Target, a DUF971 domain-containing protein from Verrucomicrobiaceae: MIHAPCMASAFAQATVIGNELAIAFADGEELYLPLPMLRRACPCASCQGEPDALGRVVKPVVELGPRAFDLVKIDPIGGYALQFGWGDGHATGLYSFDYLRQLSLLGE

Starting binder, a 116-residue nanobody (VHH): QLQLVESGGGLVQAGGSLRLSCTASGSANVMGWFRQGPGKEREFVAYIYEIDDYTYYADSVKGRFTISRDNAKNTLYLQMNSLKSEDTAVYYCAAVTPYRDAKTVWGKGTRVTVSS

This is the structural model for those sequences.
Amino acid sequence: MIHAPCMASAFAQATVIGNELAIAFADGEELYLPLPMLRRACPCASCQGEPDALGRVVKPVVELGPRAFDLVKIDPIGGYALQFGWGDGHATGLYSFDYLRQLSLLGE
Amino acid sequence: QLQLVESGGGLVQAGGSLRLSCTASGSANVMGWFRQGPGKEREFVAYIYEIDDYTYYADSVKGRFTISRDNAKNTLYLQMNSLKSEDTAVYYCAAVTPYRDAKTVWGKGTRVTVSS
Repeated sequence: MIHAPCMASAFAQATVIGNELAIAFADGEELYLPLPMLRRACPCASCQGEPDALGRVVKPVVELGPRAFDLVKIDPIGGYALQFGWGDGHATGLYSFDYLRQLSLLGE
Repeated sequence: QLQLVESGGGLVQAGGSLRLSCTASGSANVMGWFRQGPGKEREFVAYIYEIDDYTYYADSVKGRFTISRDNAKNTLYLQMNSLKSEDTAVYYCAAVTPYRDAKTVWGKGTRVTVSS
């Protein structure tokens, strides 16, 4: 059996409290991230664009209706990320825990 | 590797204006401004989301500061009007990259001093 390394920041739980996502890790770290922030920071290609052949990112036009900010599903992925399903059907973003931690630092 | 370079800081009298610039060497999902005054913790000032240009401000600067960006130049601006002595701080540009090993990149800061 392959023993996973000791992950002081291993994911434990996520739950919605009001207009925020609360994320808890096994070491007692907690993050609080506003749902609109999470949706606006979605890392997927349809939200952020893809580099062209010259490495330039073409910015997509994204329209966010009211249901875009309703978090309706949270799926842990491979011990390193969460995938969110939103009320408008958008579900393509993969948010690493490192990314979520960095976003929480900007929200201080 | 993403790098951020701030400019535009300086000495200004209370009631005056300054415009800070931050040039990024690449794309970032969220960019913003933070500041650290003498003897204080670093605090949030403003940020802007690339996806829809939504802006968010600290209560202490609302109505006086305006964040904006030029996406073609990867440049973030902070227009600071009606400056007060409590706005004296080192101002930092920050950005988050959206990758699996994401990190927050900080500039080295630009000093703003508001004299009374």

The site comprised helical segments of the target, including Met37, Arg40, Gln48 and the stretch from Asp98 to Leu106, with neighbouring loops. Binder residues Tyr49, Ile51, Asp52 and Tyr54, in and around CDR2, surrounded target Arg40, while CDR3 lay against target Tyr99 and Gln102. Numbering is sequential along each chain and follows no antibody scheme. All structures and changes in binding were computed, and none was measured.

## Variant 1: positions 52 and 100

With aspartate 52 changed to asparagine and arginine 100 to methionine, the binder was predicted to fall far below the starting design, which remained the incumbent. Asp52 had formed a salt bridge with target Arg40, and Arg100 had contacted target Tyr80 and made a backbone hydrogen bond to Ser96. The variant could not be placed reliably. Loss of the charge pair was a plausible cause, but neither mutation was tested alone.

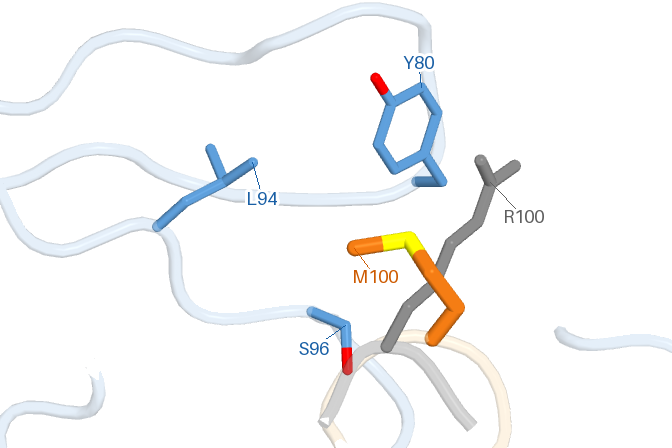
Arginine 100 (gray) to methionine (orange), with target Tyr80, Leu94 and Ser96 (blue). Dashes in these pictures mark polar contacts in a single prediction; the description keeps to bonds found in a majority of the models.

## Variant 2: positions 29 and 102

Our calculations indicated that asparagine 29 to serine, with alanine 102 to glycine, favored complex formation. In CDR1, Ser29 kept the hydrogen bond to target Tyr99 and shifted its packing from Gln48 to Ala41. In CDR3, Ala102 had rested against target Tyr99, whereas glycine only grazed that area. The shorter polar residue at 29 may have fitted better, although the two effects were not separated. Both mutations were carried forward.

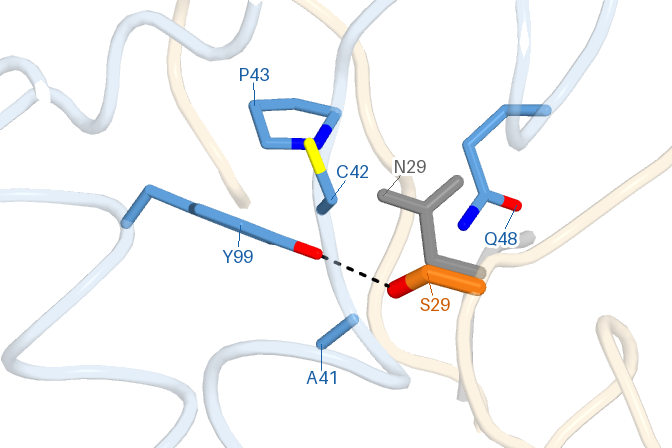
Asparagine 29 to serine, with target Ala41, Gln48 and Tyr99.

## Variant 3: positions 98 and 104

The variant combining proline 98 to tyrosine and threonine 104 to histidine was a weaker predicted binder than the incumbent and was dropped. Tyr98 kept the contacts with target Pro43 and Gln48 and added Tyr99. His104 retained the backbone hydrogen bond to target Gln102 but exchanged the side-chain bond for packing against Gln102, Leu105 and Leu106. The added surface may not have repaid the lost bond.

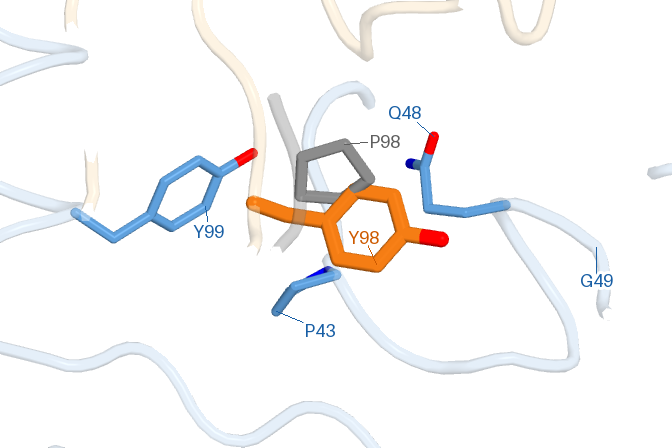
Proline 98 to tyrosine, with target Pro43, Gln48 and Tyr99.

## Variant 4: positions 102 and 103

The computed outcome of glycine 102 to asparagine and lysine 103 to glutamine was essentially no change, so the incumbent stayed. Asn102 replaced glycine's glancing contacts with a hydrogen bond to target Ser96 and packing against Asp98 and Tyr99. Position 103 still only brushed target Gln102, and binder Ser27 gained contact with target Val57. The cost of removing water from polar groups may have offset these gains.

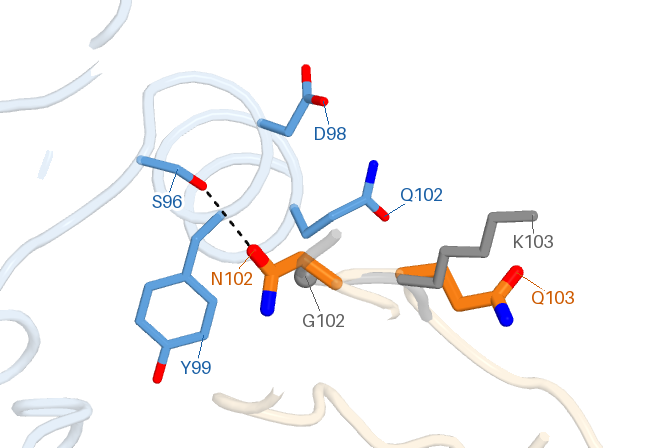
Glycine 102 to asparagine and lysine 103 to glutamine, with target Ser96, Asp98, Tyr99 and Gln102.

## Variant 5: positions 29 and 97

Introducing serine 29 to phenylalanine and threonine 97 to phenylalanine lowered predicted affinity, and neither was kept. Phe29 lay against target Gln48 and Tyr99 but could not supply serine's hydrogen bond. Thr97 had skimmed target Tyr99, while Phe97 found no stable partner. The salt bridge between binder Glu50 and target Lys59 also disappeared, so the added bulk appeared to cost polar interactions for little return.

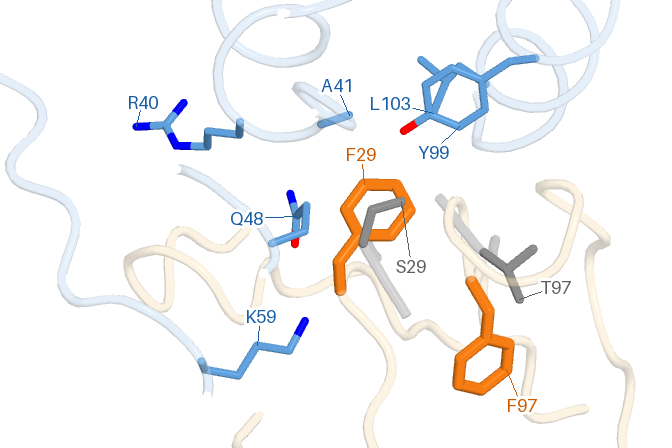
Serine 29 and threonine 97 each to phenylalanine, with target Ala41, Gln48, Lys59 and Tyr99.

## Variant 6: positions 98 and 101

With proline 98 changed to phenylalanine and aspartate 101 to serine, the binder outperformed the incumbent in the predictions. Phe98 added target Tyr99 to proline's contacts with Pro43 and Gln48. Ser101 settled against target Asp98, which the aspartate had scarcely reached. Broader aromatic packing and relief of charge repulsion could each have contributed. Both mutations were carried forward.

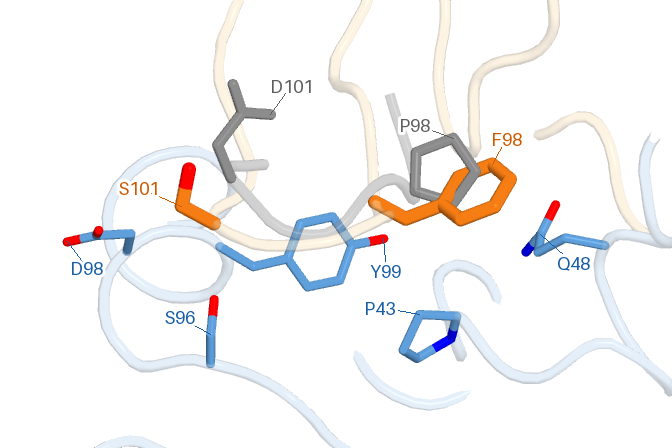
Proline 98 to phenylalanine and aspartate 101 to serine, with target Pro43, Gln48, Asp98 and Tyr99.

## Variant 7: positions 96 and 101

Our calculations indicated that valine 96 to isoleucine, with serine 101 to aspartate, disfavored complex formation, and the incumbent stood. Ile96 added target Gln102 and Leu103 to valine's contacts with Tyr99 and Leu106, although binder Phe34 lost contact with Leu106. Asp101 put a negative charge beside target Asp98, making repulsion a likely contributor.

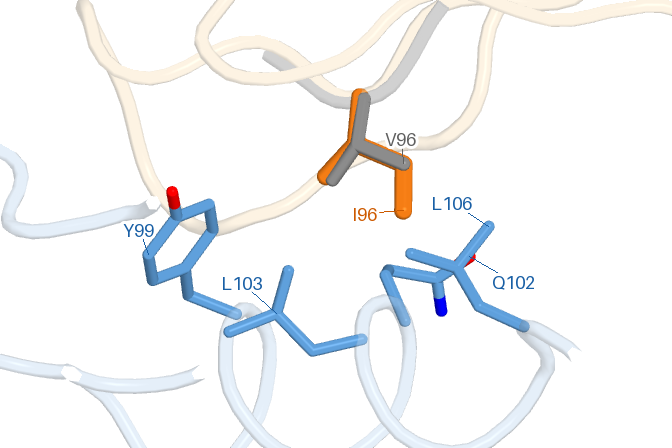
Valine 96 to isoleucine, with target Tyr99, Gln102, Leu103 and Leu106.

## Variant 8: positions 27 and 49

The variant carrying serine 27 to isoleucine and tyrosine 49 to valine was modelled as a weaker binder and was set aside. Ile27 made fuller contact with target Val57, but Val49 reached only target Arg40, where tyrosine had also covered Met37. Binder Ser29 and Val96 lost contact with target Ala41 and Leu106, respectively, and binder Thr104 lost its backbone hydrogen bond to Gln102. Removing the ring may have unsettled the wider interface.

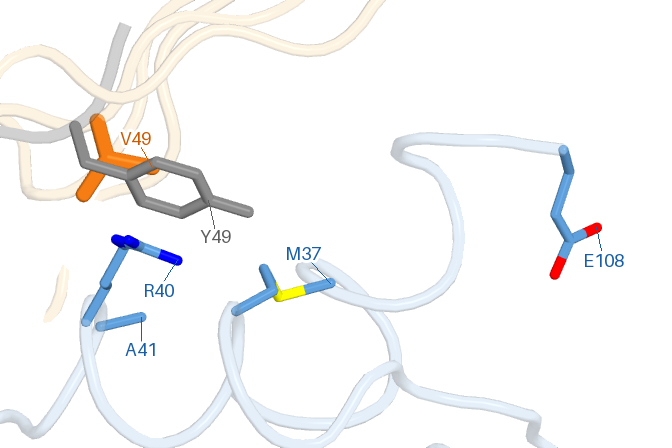
Tyrosine 49 to valine, with target Met37, Arg40 and Ala41.

## Variant 9: positions 49 and 101

The predicted outcome of tyrosine 49 to leucine and serine 101 to aspartate was a large loss, and both were rejected. No reliable binding arrangement emerged. The variant removed the ring lying on target Met37 and Arg40 and restored an acid near target Asp98, either of which could have contributed.

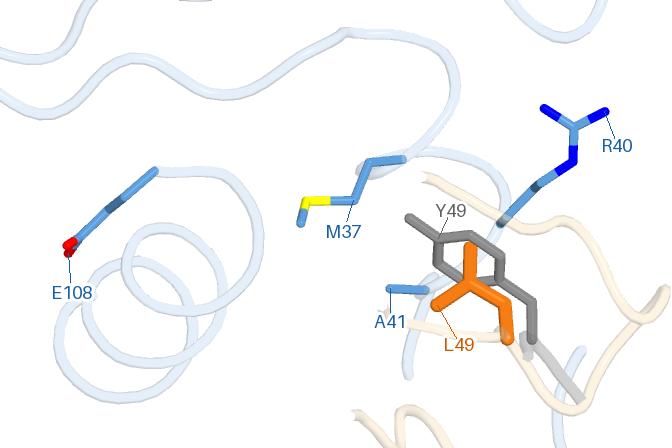
Tyrosine 49 to leucine, with target Met37, Arg40 and Ala41.

## Variant 10: positions 49 and 102

Introducing tyrosine 49 to leucine and glycine 102 to leucine sharply lowered predicted affinity, leaving the incumbent in place. The complex again could not be modelled with confidence. Gly102 had lightly touched target Ser96, Asp98, Tyr99 and Gln102, where leucine may have been crowded. Two large losses sharing Leu49 suggested that a branched aliphatic chain replaced the ring poorly, though it was never tested alone.

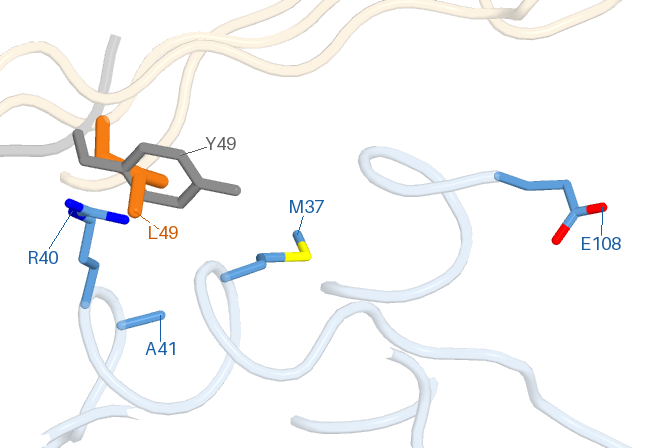
Tyrosine 49 to leucine, with target Met37, Arg40, Ala41 and Glu108.

## Variant 11: position 29

With serine 29 changed to phenylalanine alone, the binder was predicted to perform far worse than the incumbent and was discarded. Serine had touched target Ala41 and hydrogen-bonded to Tyr99, whereas the variant had no dependable placement. This isolated Phe29 as harmful in the models, probably because the ring was too large and lacked a hydrogen-bonding group.

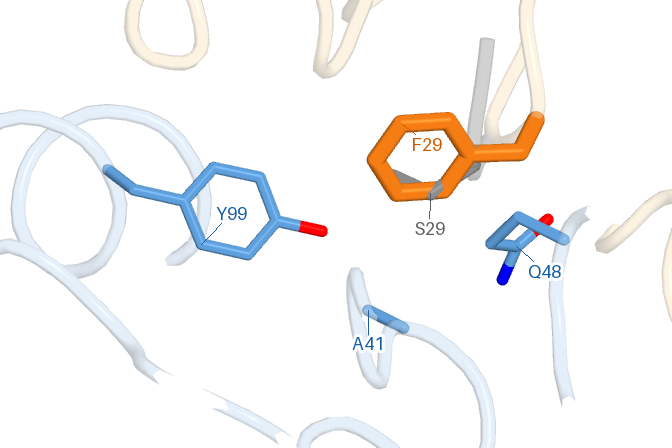
Serine 29 to phenylalanine, with target Ala41, Gln48 and Tyr99.

## Variant 12: position 50

Our calculations indicated that glutamate 50 to arginine favored complex formation, and it was carried forward. Although Glu50 had originally paired with target Lys59, in the incumbent it only grazed Lys59 and Gln48. Arg50 hydrogen-bonded to the backbone of target Gln48 and lay along Lys59, while binder Ile51 gained a backbone hydrogen bond to Lys59. Arginine's reach and hydrogen-bond donors apparently outweighed any repulsion from the lysine.

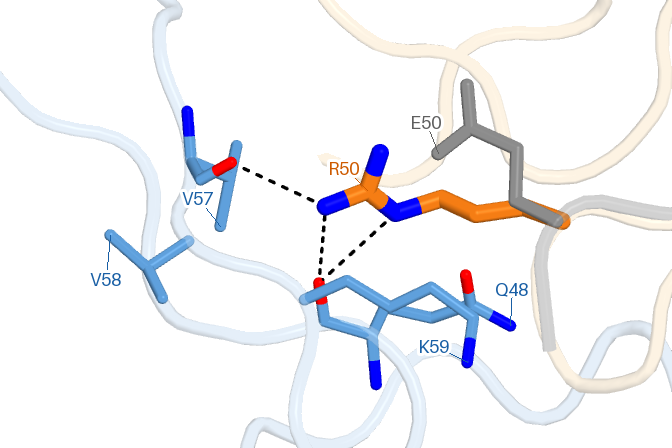
Glutamate 50 to arginine, with target Gln48, Val57, Val58 and Lys59.

## Variant 13: position 96

The valine 96 to glutamine variant was a weaker predicted binder than the incumbent and was not kept. Gln96 retained contact with target Tyr99 but exchanged Leu106 for Leu103. Its polar amide probably suited this hydrophobic helix face poorly, since it gained no hydrogen bond to the target in return.

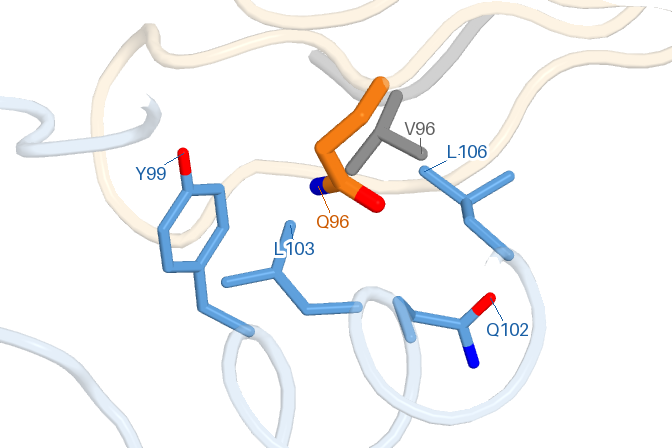
Valine 96 to glutamine, with target Tyr99, Leu103 and Leu106.

## Variant 14: position 96

The computed outcome of valine 96 to isoleucine alone was no appreciable change, so valine stayed. Ile96 kept target Tyr99 and Leu106 and added Gln102 and Leu103, while binder Phe44 and Tyr56 reached target Gly107. The contacts did not explain the absence of a gain. The result pointed to Asp101 as the liability in variant 7, although the incumbent had since acquired Arg50.

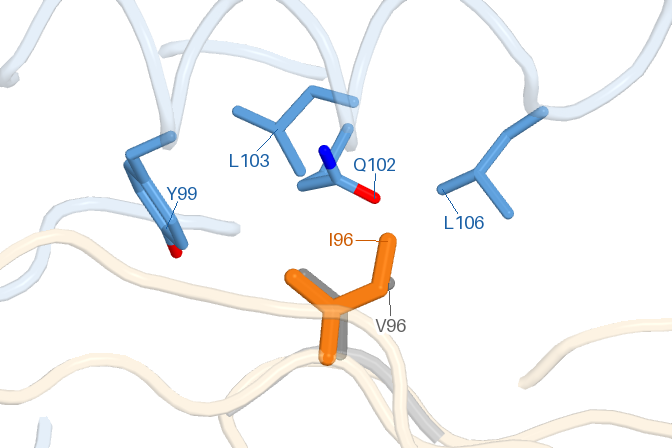
Valine 96 to isoleucine, with target Tyr99, Gln102, Leu103 and Leu106.

## Variant 15: positions 29 and 49

Introducing serine 29 to leucine and tyrosine 49 to glutamate greatly lowered predicted affinity, and neither was retained. No trustworthy model of the complex was obtained. Leucine could not replace serine's hydrogen bond to target Tyr99, and glutamate offered no ring to cover target Met37 and Arg40. Any attraction between the new acid and Arg40 was apparently insufficient.

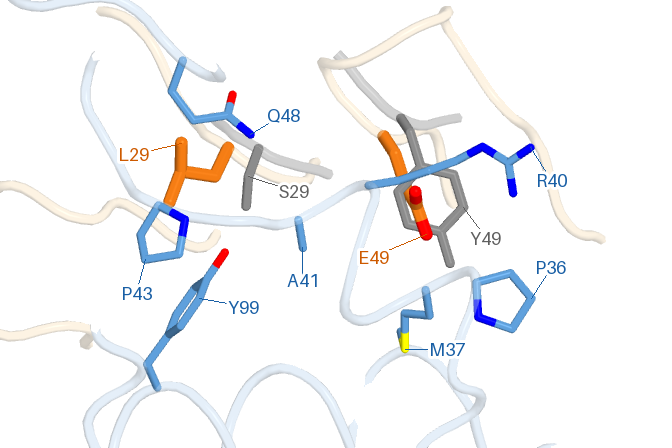
Tyrosine 49 to glutamate and serine 29 to leucine, with target Met37, Arg40, Ala41 and Tyr99.

## Variant 16: position 49

With tyrosine 49 changed to phenylalanine, the binder roughly matched the incumbent in predicted binding, and tyrosine was retained. Phe49 preserved the packing against target Met37 and Arg40. This suggested that the aromatic ring mattered here and that the hydroxyl was dispensable.

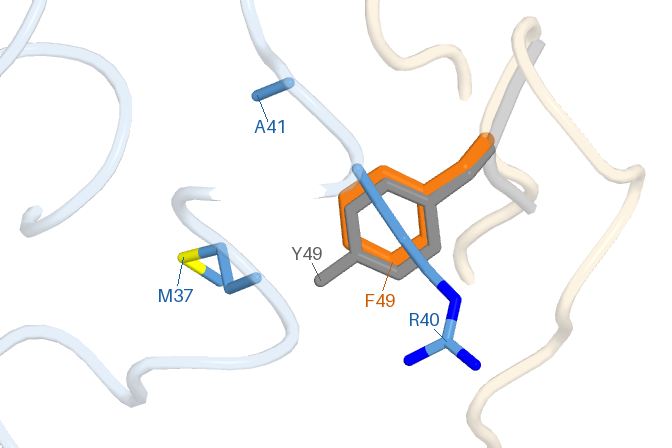
Tyrosine 49 to phenylalanine, with target Met37, Arg40 and Ala41.

## Final design and site preferences

The best design overall was variant 12: QLQLVESGGGLVQAGGSLRLSCTASGSASVMGWFRQGPGKEREFVAYIYRIDDYTYYADSVKGRFTISRDNAKNTLYLQMNSLKSEDTAVYYCAAVTFYRSGKTVWGKGTRVTVSS

It carried asparagine 29 to serine, glutamate 50 to arginine, proline 98 to phenylalanine, aspartate 101 to serine and alanine 102 to glycine. It was predicted to bind far better than the starting design, with moderate confidence in the modelled interface.

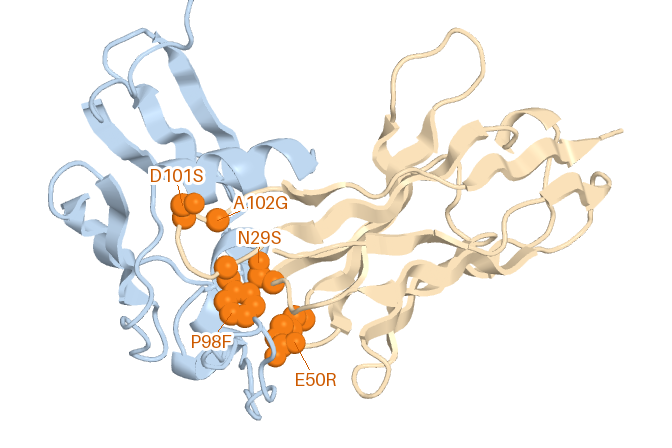
The final complex, with the target pale blue, the binder pale orange and side chains differing from the start as orange spheres.

The predictions favored a binder that engaged two patches. Around target Arg40, they favored an aromatic ring at binder position 49, alongside packing by Ile51 and Tyr54 and a salt bridge from Asp52, although those three were not tested individually. Arginine at 50, reaching the target backbone, was the only gain traced to a single mutation.

Along the target helix bearing Tyr99, the predictions favored a small hydrogen-bonding residue at binder position 29 and valine or isoleucine at 96. Paired mutations gave less direct support for phenylalanine at 98, neutral serine at 101, glycine or asparagine at 102, and threonine at 104 bonded to target Gln102. Binder Val30, Phe34 and Tyr47 completed the hydrophobic cover of target Leu106.

The models argued against bulky hydrophobic residues at 29, non-aromatic replacements at 49, a polar amide at 96 and an acid beside target Asp98. Additional contacts alone did not reliably improve predicted binding, which appeared to depend more on matching each side chain's size and chemistry to its patch of the target.